Mutating a helical minibinder against a Streptomyces rhodanese-like protein

The site on this rhodanese-like domain-containing protein from Streptomyces acidiscabies poses a problem of mixed chemistry. Aromatic and aliphatic side chains lie beside arginines on a helix bordered by loops, so a binder must cover nonpolar surface while accommodating nearby charges.

Target sequence: MPDATGGWRRGGEAPYATPVPPVVDADWVRAHPGPLVLADVRWFLDGRSGYDAYLAGHLPGAVWVDVDTVLSAPPDPAGGRHPVPEPGEFAWALGLLGIGDGTTVVAYDADGGAYAARLVWLLRSTGRDAALLDGGLVGRSGAIETGAV

Starting binder, 92 residues: MKEKTEEELREEYREIAIDLDRRFFDFLDEIMRSPENDREDLLEELDDFMDDLKEEYVESSDLPPETLEEELELFRFVMERYIKNNYPDAGR

Co-folded model of the target and the binder:
């Protein structure tokens, strides 16, 4: 939240600066003191449904974030298959997902972060705390949840 | 010498993040169209691409270099992982 002193974020020197590094691991997430949302951003090149994969198993509490709609505007020749969404539409979608201004978002996908990174860039570009979860869903020893959150 | 406002710096940051995202998907589309690519060649191409991006953004932006470097490191991190996951070391 910006203030009248010219800074809008913690850290003091830059309005877009965040203390959250761009890539974090599970231990960082476990130790994070504030509100945190895990975002499942799975998208598959072979045409499988990311949402079906999410319903079949995801990190506990993770919300589904659809690359094709939340993170993209409709396809067009100038912007390609995944044009950047309008800022207002993106903000509205975040609200529907329960992602407030003070919420840290940690994103993962099935392909090393290739699709999750889009969410991280878009969030960080709006001054929000966001990071990619190193290791993602693969290799987790913790509980896996099924069904929509 | 006119200093940019907080709003102007935030907008510059957004423009760079959008540009990185676009370049990321363009690079990803190129990789997807050429399954015969060699992993090591792609990693070298990525290194060259990253050097060009860093030079371009750092030289043309009023944002702190460390902020830009964080976004570029995320780009490198995910692209390296994508290449390694999808292009096995078939050379040897």
């Amino acid at each position: 939240m910006p203030d009248a002193t010219g800074g809008w974020r913690r850290g003091g020197e830059a309005p877009y600066a965040t203390p959250v590094p761009p890539v974090v691991d599970a231990d960082w997430v476990r130790a994070h003191p504030g509100p945190l949302v895990l975002a499942d951003v799975r998208w598959f090149l072979d045409g499988r449904s990311g949402y079906d994969a999410y319903l079949a198993g995801h990190l506990p509490g993770a919300v589904w974030v659809d690359v094709d709609t939340v993170l993209s505007a409709p396809p067009d020749p100038a912007g390609g298959r995944h044009p950047v969404p309008e800022p207002g539409e993106f903000a509205w979608a975040l609200g529907l997902l329960g992602i407030g201004d003070g919420t840290t978002v940690v994103a993962y996908d099935a392909d090393g972060g290739a699709y999750a990174a889009r969410l991280v860039w878009l969030l960080r570009s709006t001054g929000r705390d966001a990071a990619l979860l190193d290791g993602g869903l693969v290799g987790r020893s913790g509980a896996i949840e099924t069904g929509a959150v | 010498m006119k200093e940019k406002t907080e709003e102007e710096l935030r907008e510059e940051y957004r423009e760079i993040a959008i540009d990185l995202d676009r370049r990321f998907f363009d690079f990803l589309d190129e990789i997807m169209r050429s399954p015969e690519n060699d992993r090591e060649d792609l990693l070298e191409e990525l290194d060259d691409f990253m050097d060009d991006l860093k030079e371009e953004y750092v030289e043309s932006s009023d944002l702190p270099p460390e902020t830009l470097e964080e976004e570029l490191e995320l780009f490198r991190f995910v692209m390296e992982r994508y290449i390694k996951n999808n292009y096995p070391d078939a050379g040897r």

The binder approaches mainly with helices 1 and 3, and every mutation below is in the binder. All structures and outcomes are computed predictions, untested by experiment. Each variant is built on the best design so far and compared with it.

1. E6T and R10Y, both early in helix 1, rank worse. T6 gives up the glutamate's contacts with target W8 and P15, while Y10 leaves W8 and only grazes target S125, T126 and G127. Binder Y13 and T67 reach W8 instead, but Y13 loses target R124 and S125. The net loosening may explain the decline, though neither mutation is isolated.

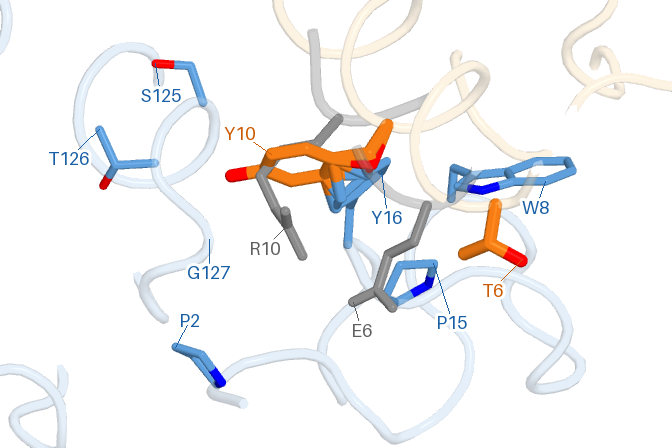
R10Y and E6T near target W8, P15 and S125, with old side chains in gray, new ones in orange and target residues in blue. These views use one predicted model apiece and draw its polar contacts as dashes; only those that persist from model to model count as bonds in the text.

2. L63I, in the loop before helix 3, leaves the ranking essentially unchanged. Isoleucine rests against target Y16 as leucine does, suggesting that this contact tolerates either branching pattern. The starting design stays.

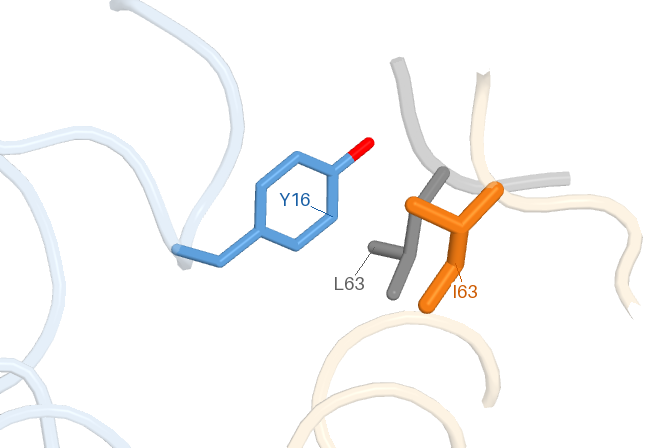
L63I beside target Y16.

3. With L74R in helix 3, the design ranks far worse. The leucine sits among target A117, V120, W121 and L132, a nonpolar patch where a charged group would be costly to bury. That is the likely cause, but the variant's placement is too uncertain to show what the arginine touches.

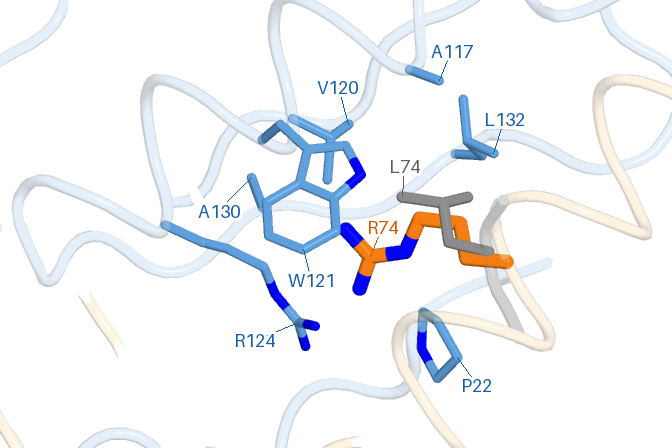
L74R with target A117, V120, W121 and L132.

4. The helix 1 pair E6I and D21Y ranks worse. E6 originally touches target W8 and P15, and D21 lies against target W121 and forms a salt bridge with target R118. Tyrosine cannot supply that charge and needs much more room. With no reliable binding arrangement predicted, either mutation could be responsible.

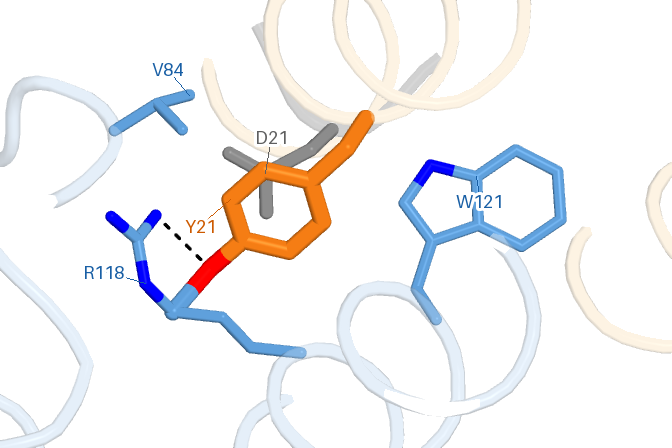
D21Y near target V84, R118 and W121.

5. E70N and L74M, a turn apart in helix 3, rank about level with the starting design and are not kept. N70 stays against target P22 but loses the salt bridge to target R124, which therefore seems dispensable here. M74 retains target A117, V120 and W121 while losing L132. A flexible nonpolar chain appears to be an adequate substitute for leucine.

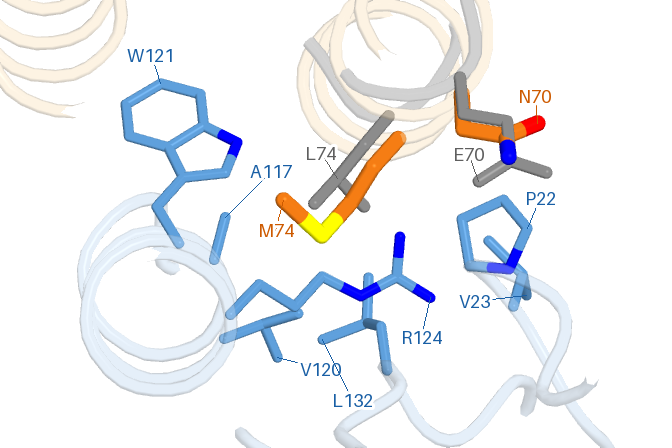
L74M and E70N among target P22, V120, W121 and R124.

6. Combining F25L in helix 1 with L74M in helix 3 ranks far worse. The variant cannot be placed reliably, so its contacts are unknown. Since M74 is tolerated in variant 5, suspicion falls on replacing the F25 ring, which lies against target Y115, with a smaller aliphatic group. F25L is not tested alone, however.

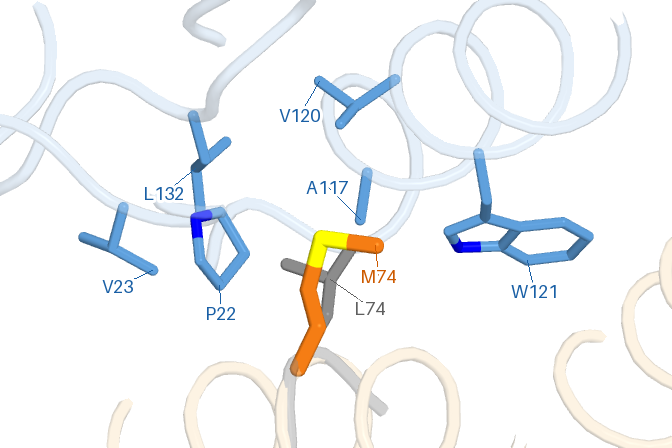
L74M with target A117, V120, W121 and L132.

7. A17L, in the middle of helix 1, ranks far better and becomes the best design so far. Alanine touches only target W121, whereas leucine also reaches target R124 and S125. Binder Y13 gives up those same residues, and binder R14 loses target P87. Leucine probably fills space that a methyl group leaves open, covering the indole and the nonpolar stem of the arginine. This gain belongs to one mutation.

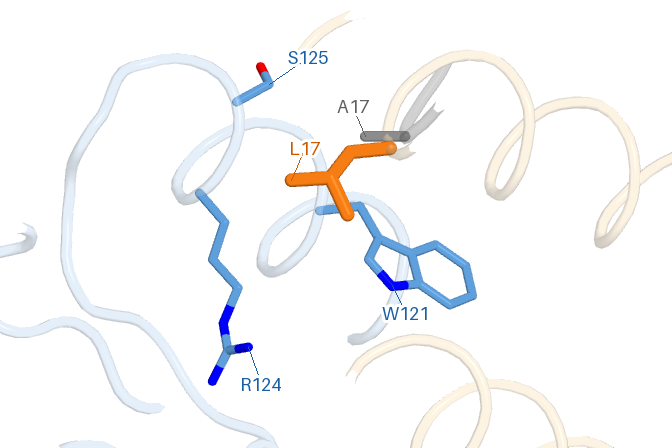
A17L against target W121, R124 and S125.

8. Adding E6P and F25W to helix 1 ranks better again, and both are carried forward. P6 lets go of target P15. W25 keeps the phenylalanine's contacts with target Y115 and R118 and extends to V67 and H82. The binder also shifts, bringing its Y82 to target D111 and giving its E71 a hydrogen bond to target W121. The larger ring, the proline near the helix start and the new placement could each contribute.

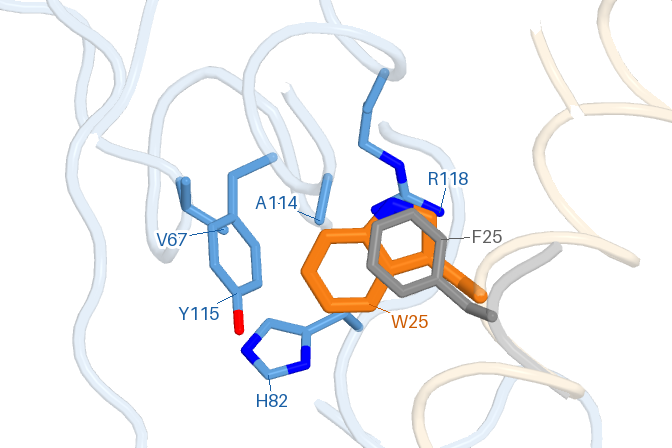
F25W among target V67, H82, Y115 and R118.

9. R10Y and R33Y, toward opposite ends of helix 1, make no real difference to the ranking and are dropped. Y10 trades target Y16 for P15 and a hydrogen bond to the backbone of target S125. Y33 lies against target L45 and R81, removing a close approach between positive charges at R81. Both changes look chemically reasonable, and the contacts do not explain the lack of gain.

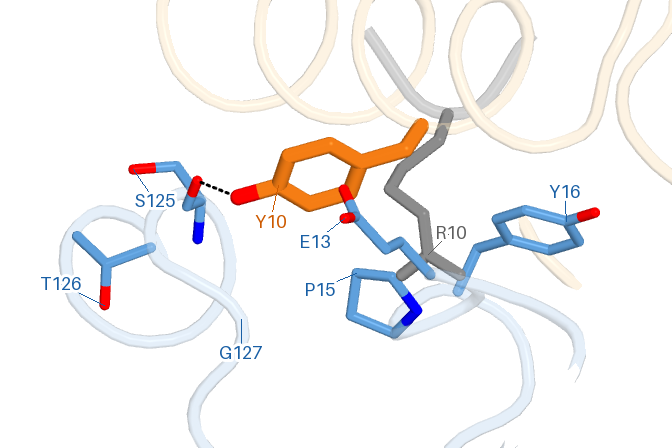
R10Y near target P15, Y16 and S125.

10. After F77H in helix 3, the design ranks much as before, so phenylalanine stays. Histidine keeps target W8, loses V23 and L132, and makes a hydrogen bond to target D134. The polar interaction may offset the lost nonpolar contact.

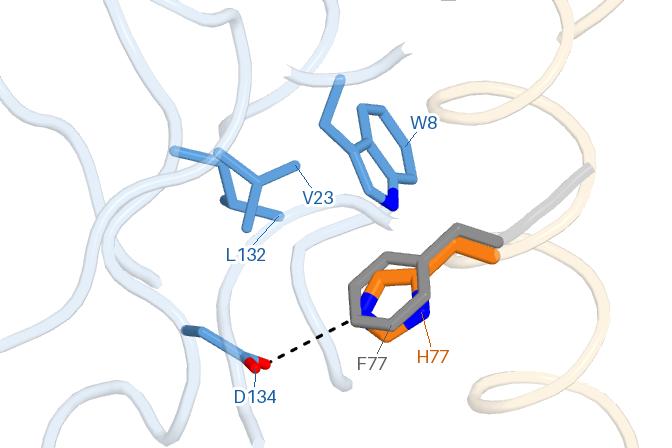
F77H with target W8, V23, L132 and D134.

11. L17A together with F24Y, both in helix 1, ranks far worse. Back at alanine, position 17 retains target S125 but loses R124. Y24 keeps the ring against target A114 and W121 and adds a hydrogen bond to the A114 backbone. Given variant 7, removing leucine is the likely cause, and the hydroxyl's own effect remains unknown.

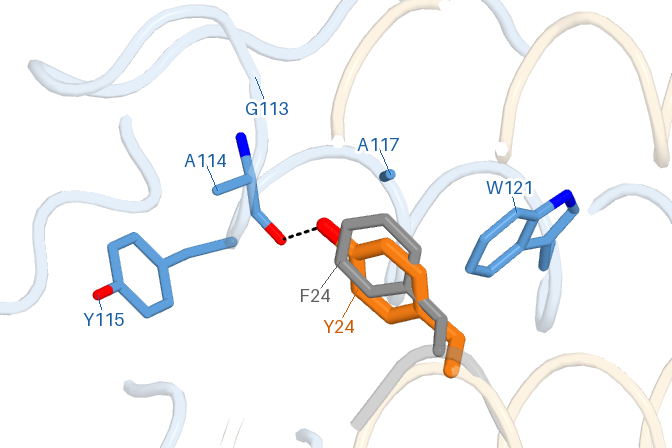
F24Y beside target A114 and W121.

12. D21A in helix 1 and P64E in the loop rank better, making this the best design so far. A21 gives up the salt bridge to target R118 and sits against target W121 and L122. P64 has no persistent target contact, but E64 touches target G12 and A14 and forms hydrogen bonds to the backbone of target E13 and A14. Its own backbone bonds to target Y16, plausibly because glutamate has the amide hydrogen that proline lacks. Binder W25 also gains target W43 and a hydrogen bond to target H82. Either mutation may supply the improvement.

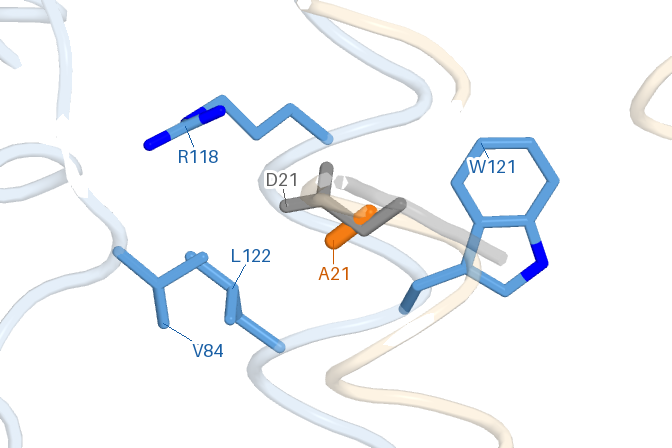
D21A among target R118, W121 and L122.

13. The ranking holds steady with R14E in helix 1 and T67A in helix 3, and neither is kept. Position 14 touches target S125 with either charge, and position 67 only brushes the target loop around Y16 and A17 before and after. Both seem peripheral, although binder E64 does lose its hydrogen bond to target E13.

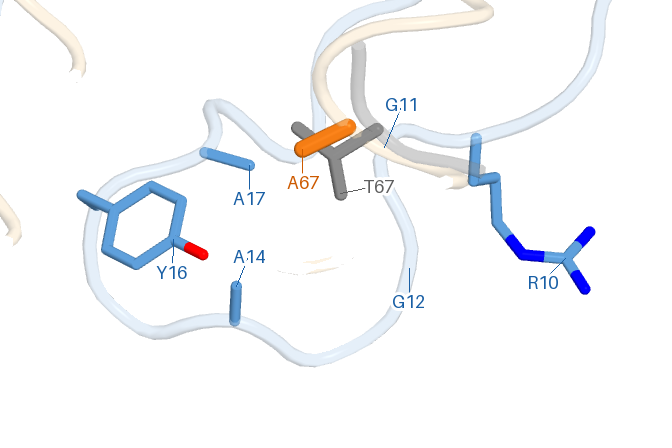
T67A near target G11, Y16 and A17.

14. L17I and L28V in helix 1 rank worse. I17 keeps target S125 but exchanges R124 for W121, and the shorter V28 no longer reaches target A114 and Y115. Binder W25 loses target W43 and its hydrogen bond to target H82. Both new residues branch at the beta carbon, which suits a helix less well than leucine does, so reduced reach and helix stability are both possible causes.

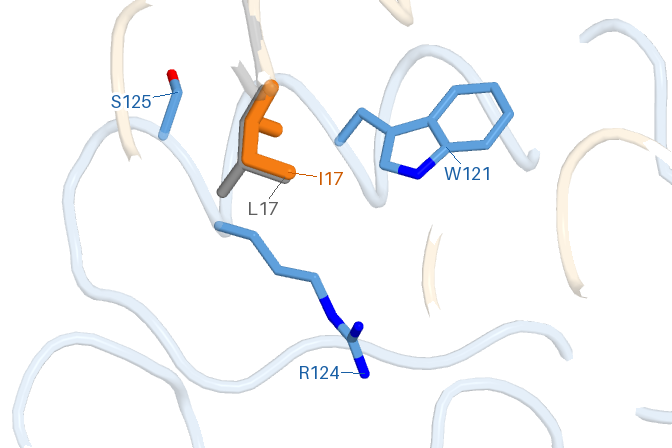
L17I with target W121, R124 and S125.

15. A21Y in helix 1, paired with Y82H in helix 3, ranks far worse. Y21 adds target V84 and R118 to the alanine's contacts, including a hydrogen bond to R118. Binder H82 forms a hydrogen bond to target D111 and touches target A114. Meanwhile binder L20, W25 and L28 lose target W121, W43 and A114, respectively. The bulky tyrosine may wedge helix 1 away, which would fit variant 4, but it has a partner mutation both times.

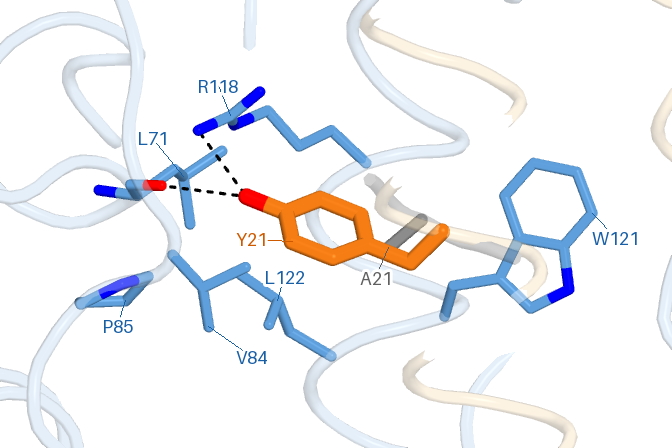
A21Y among target V84, R118, W121 and L122.

16. W25F, restoring the original helix 1 residue, ranks about the same and is not adopted. Phenylalanine keeps target V67, H82, Y115 and R118 but loses W43 and the hydrogen bond to H82, which binder D29 now makes. Either aromatic ring appears sufficient in this background, a caution against crediting tryptophan alone for variant 8.

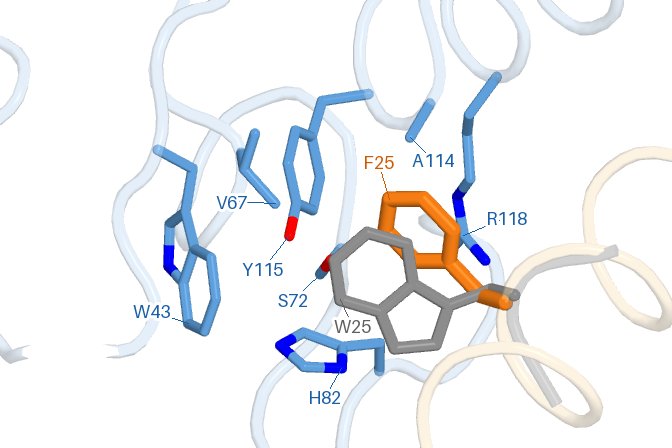
W25F among target W43, V67, H82, Y115 and R118.

The best design overall is variant 12, carrying E6P, A17L, D21A, F25W and P64E. It ranks far better than the start, and its interface is predicted with confidence.

Final binder: MKEKTPEELREEYREILIDLARRFWDFLDEIMRSPENDREDLLEELDDFMDDLKEEYVESSDLEPETLEEELELFRFVMERYIKNNYPDAGR

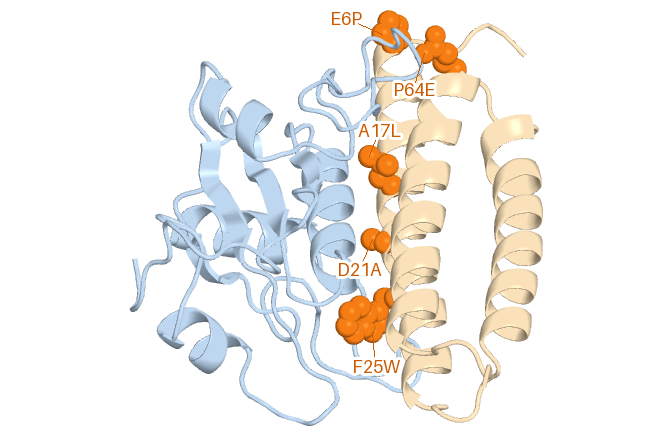
The whole final complex, with the target in pale blue, the binder in pale orange and side chains that differ from the start as orange spheres.

For this target, the predictions favor nonpolar coverage of the helix around its W121. The clearest preference is leucine at binder position 17, beside target R124 and S125. Binder L20, F24, L74 and F75 surround W121, and position 74 accepts leucine or methionine. Position 25 appears to need an aromatic ring, phenylalanine or tryptophan, against target H82, Y115 and R118, with binder L28 reaching target A114 and Y115. The best design also pairs a small alanine at 21 with a glutamate at 64 that engages the target's loop backbone, though their benefits are not separated. Salt bridges from binder D29, E71 and R81 to target R81, R124 and D134 border this core, but their importance is untested.

The predictions argue against arginine at binder position 74. Less firmly, because the evidence comes from paired mutations, they disfavor tyrosine at 21, leucine at 25 and beta-branched residues at 17 and 28. Added hydrogen bonds alone do not reliably raise the ranking, and filling the space beside target W121 without crowding it is the better-supported approach.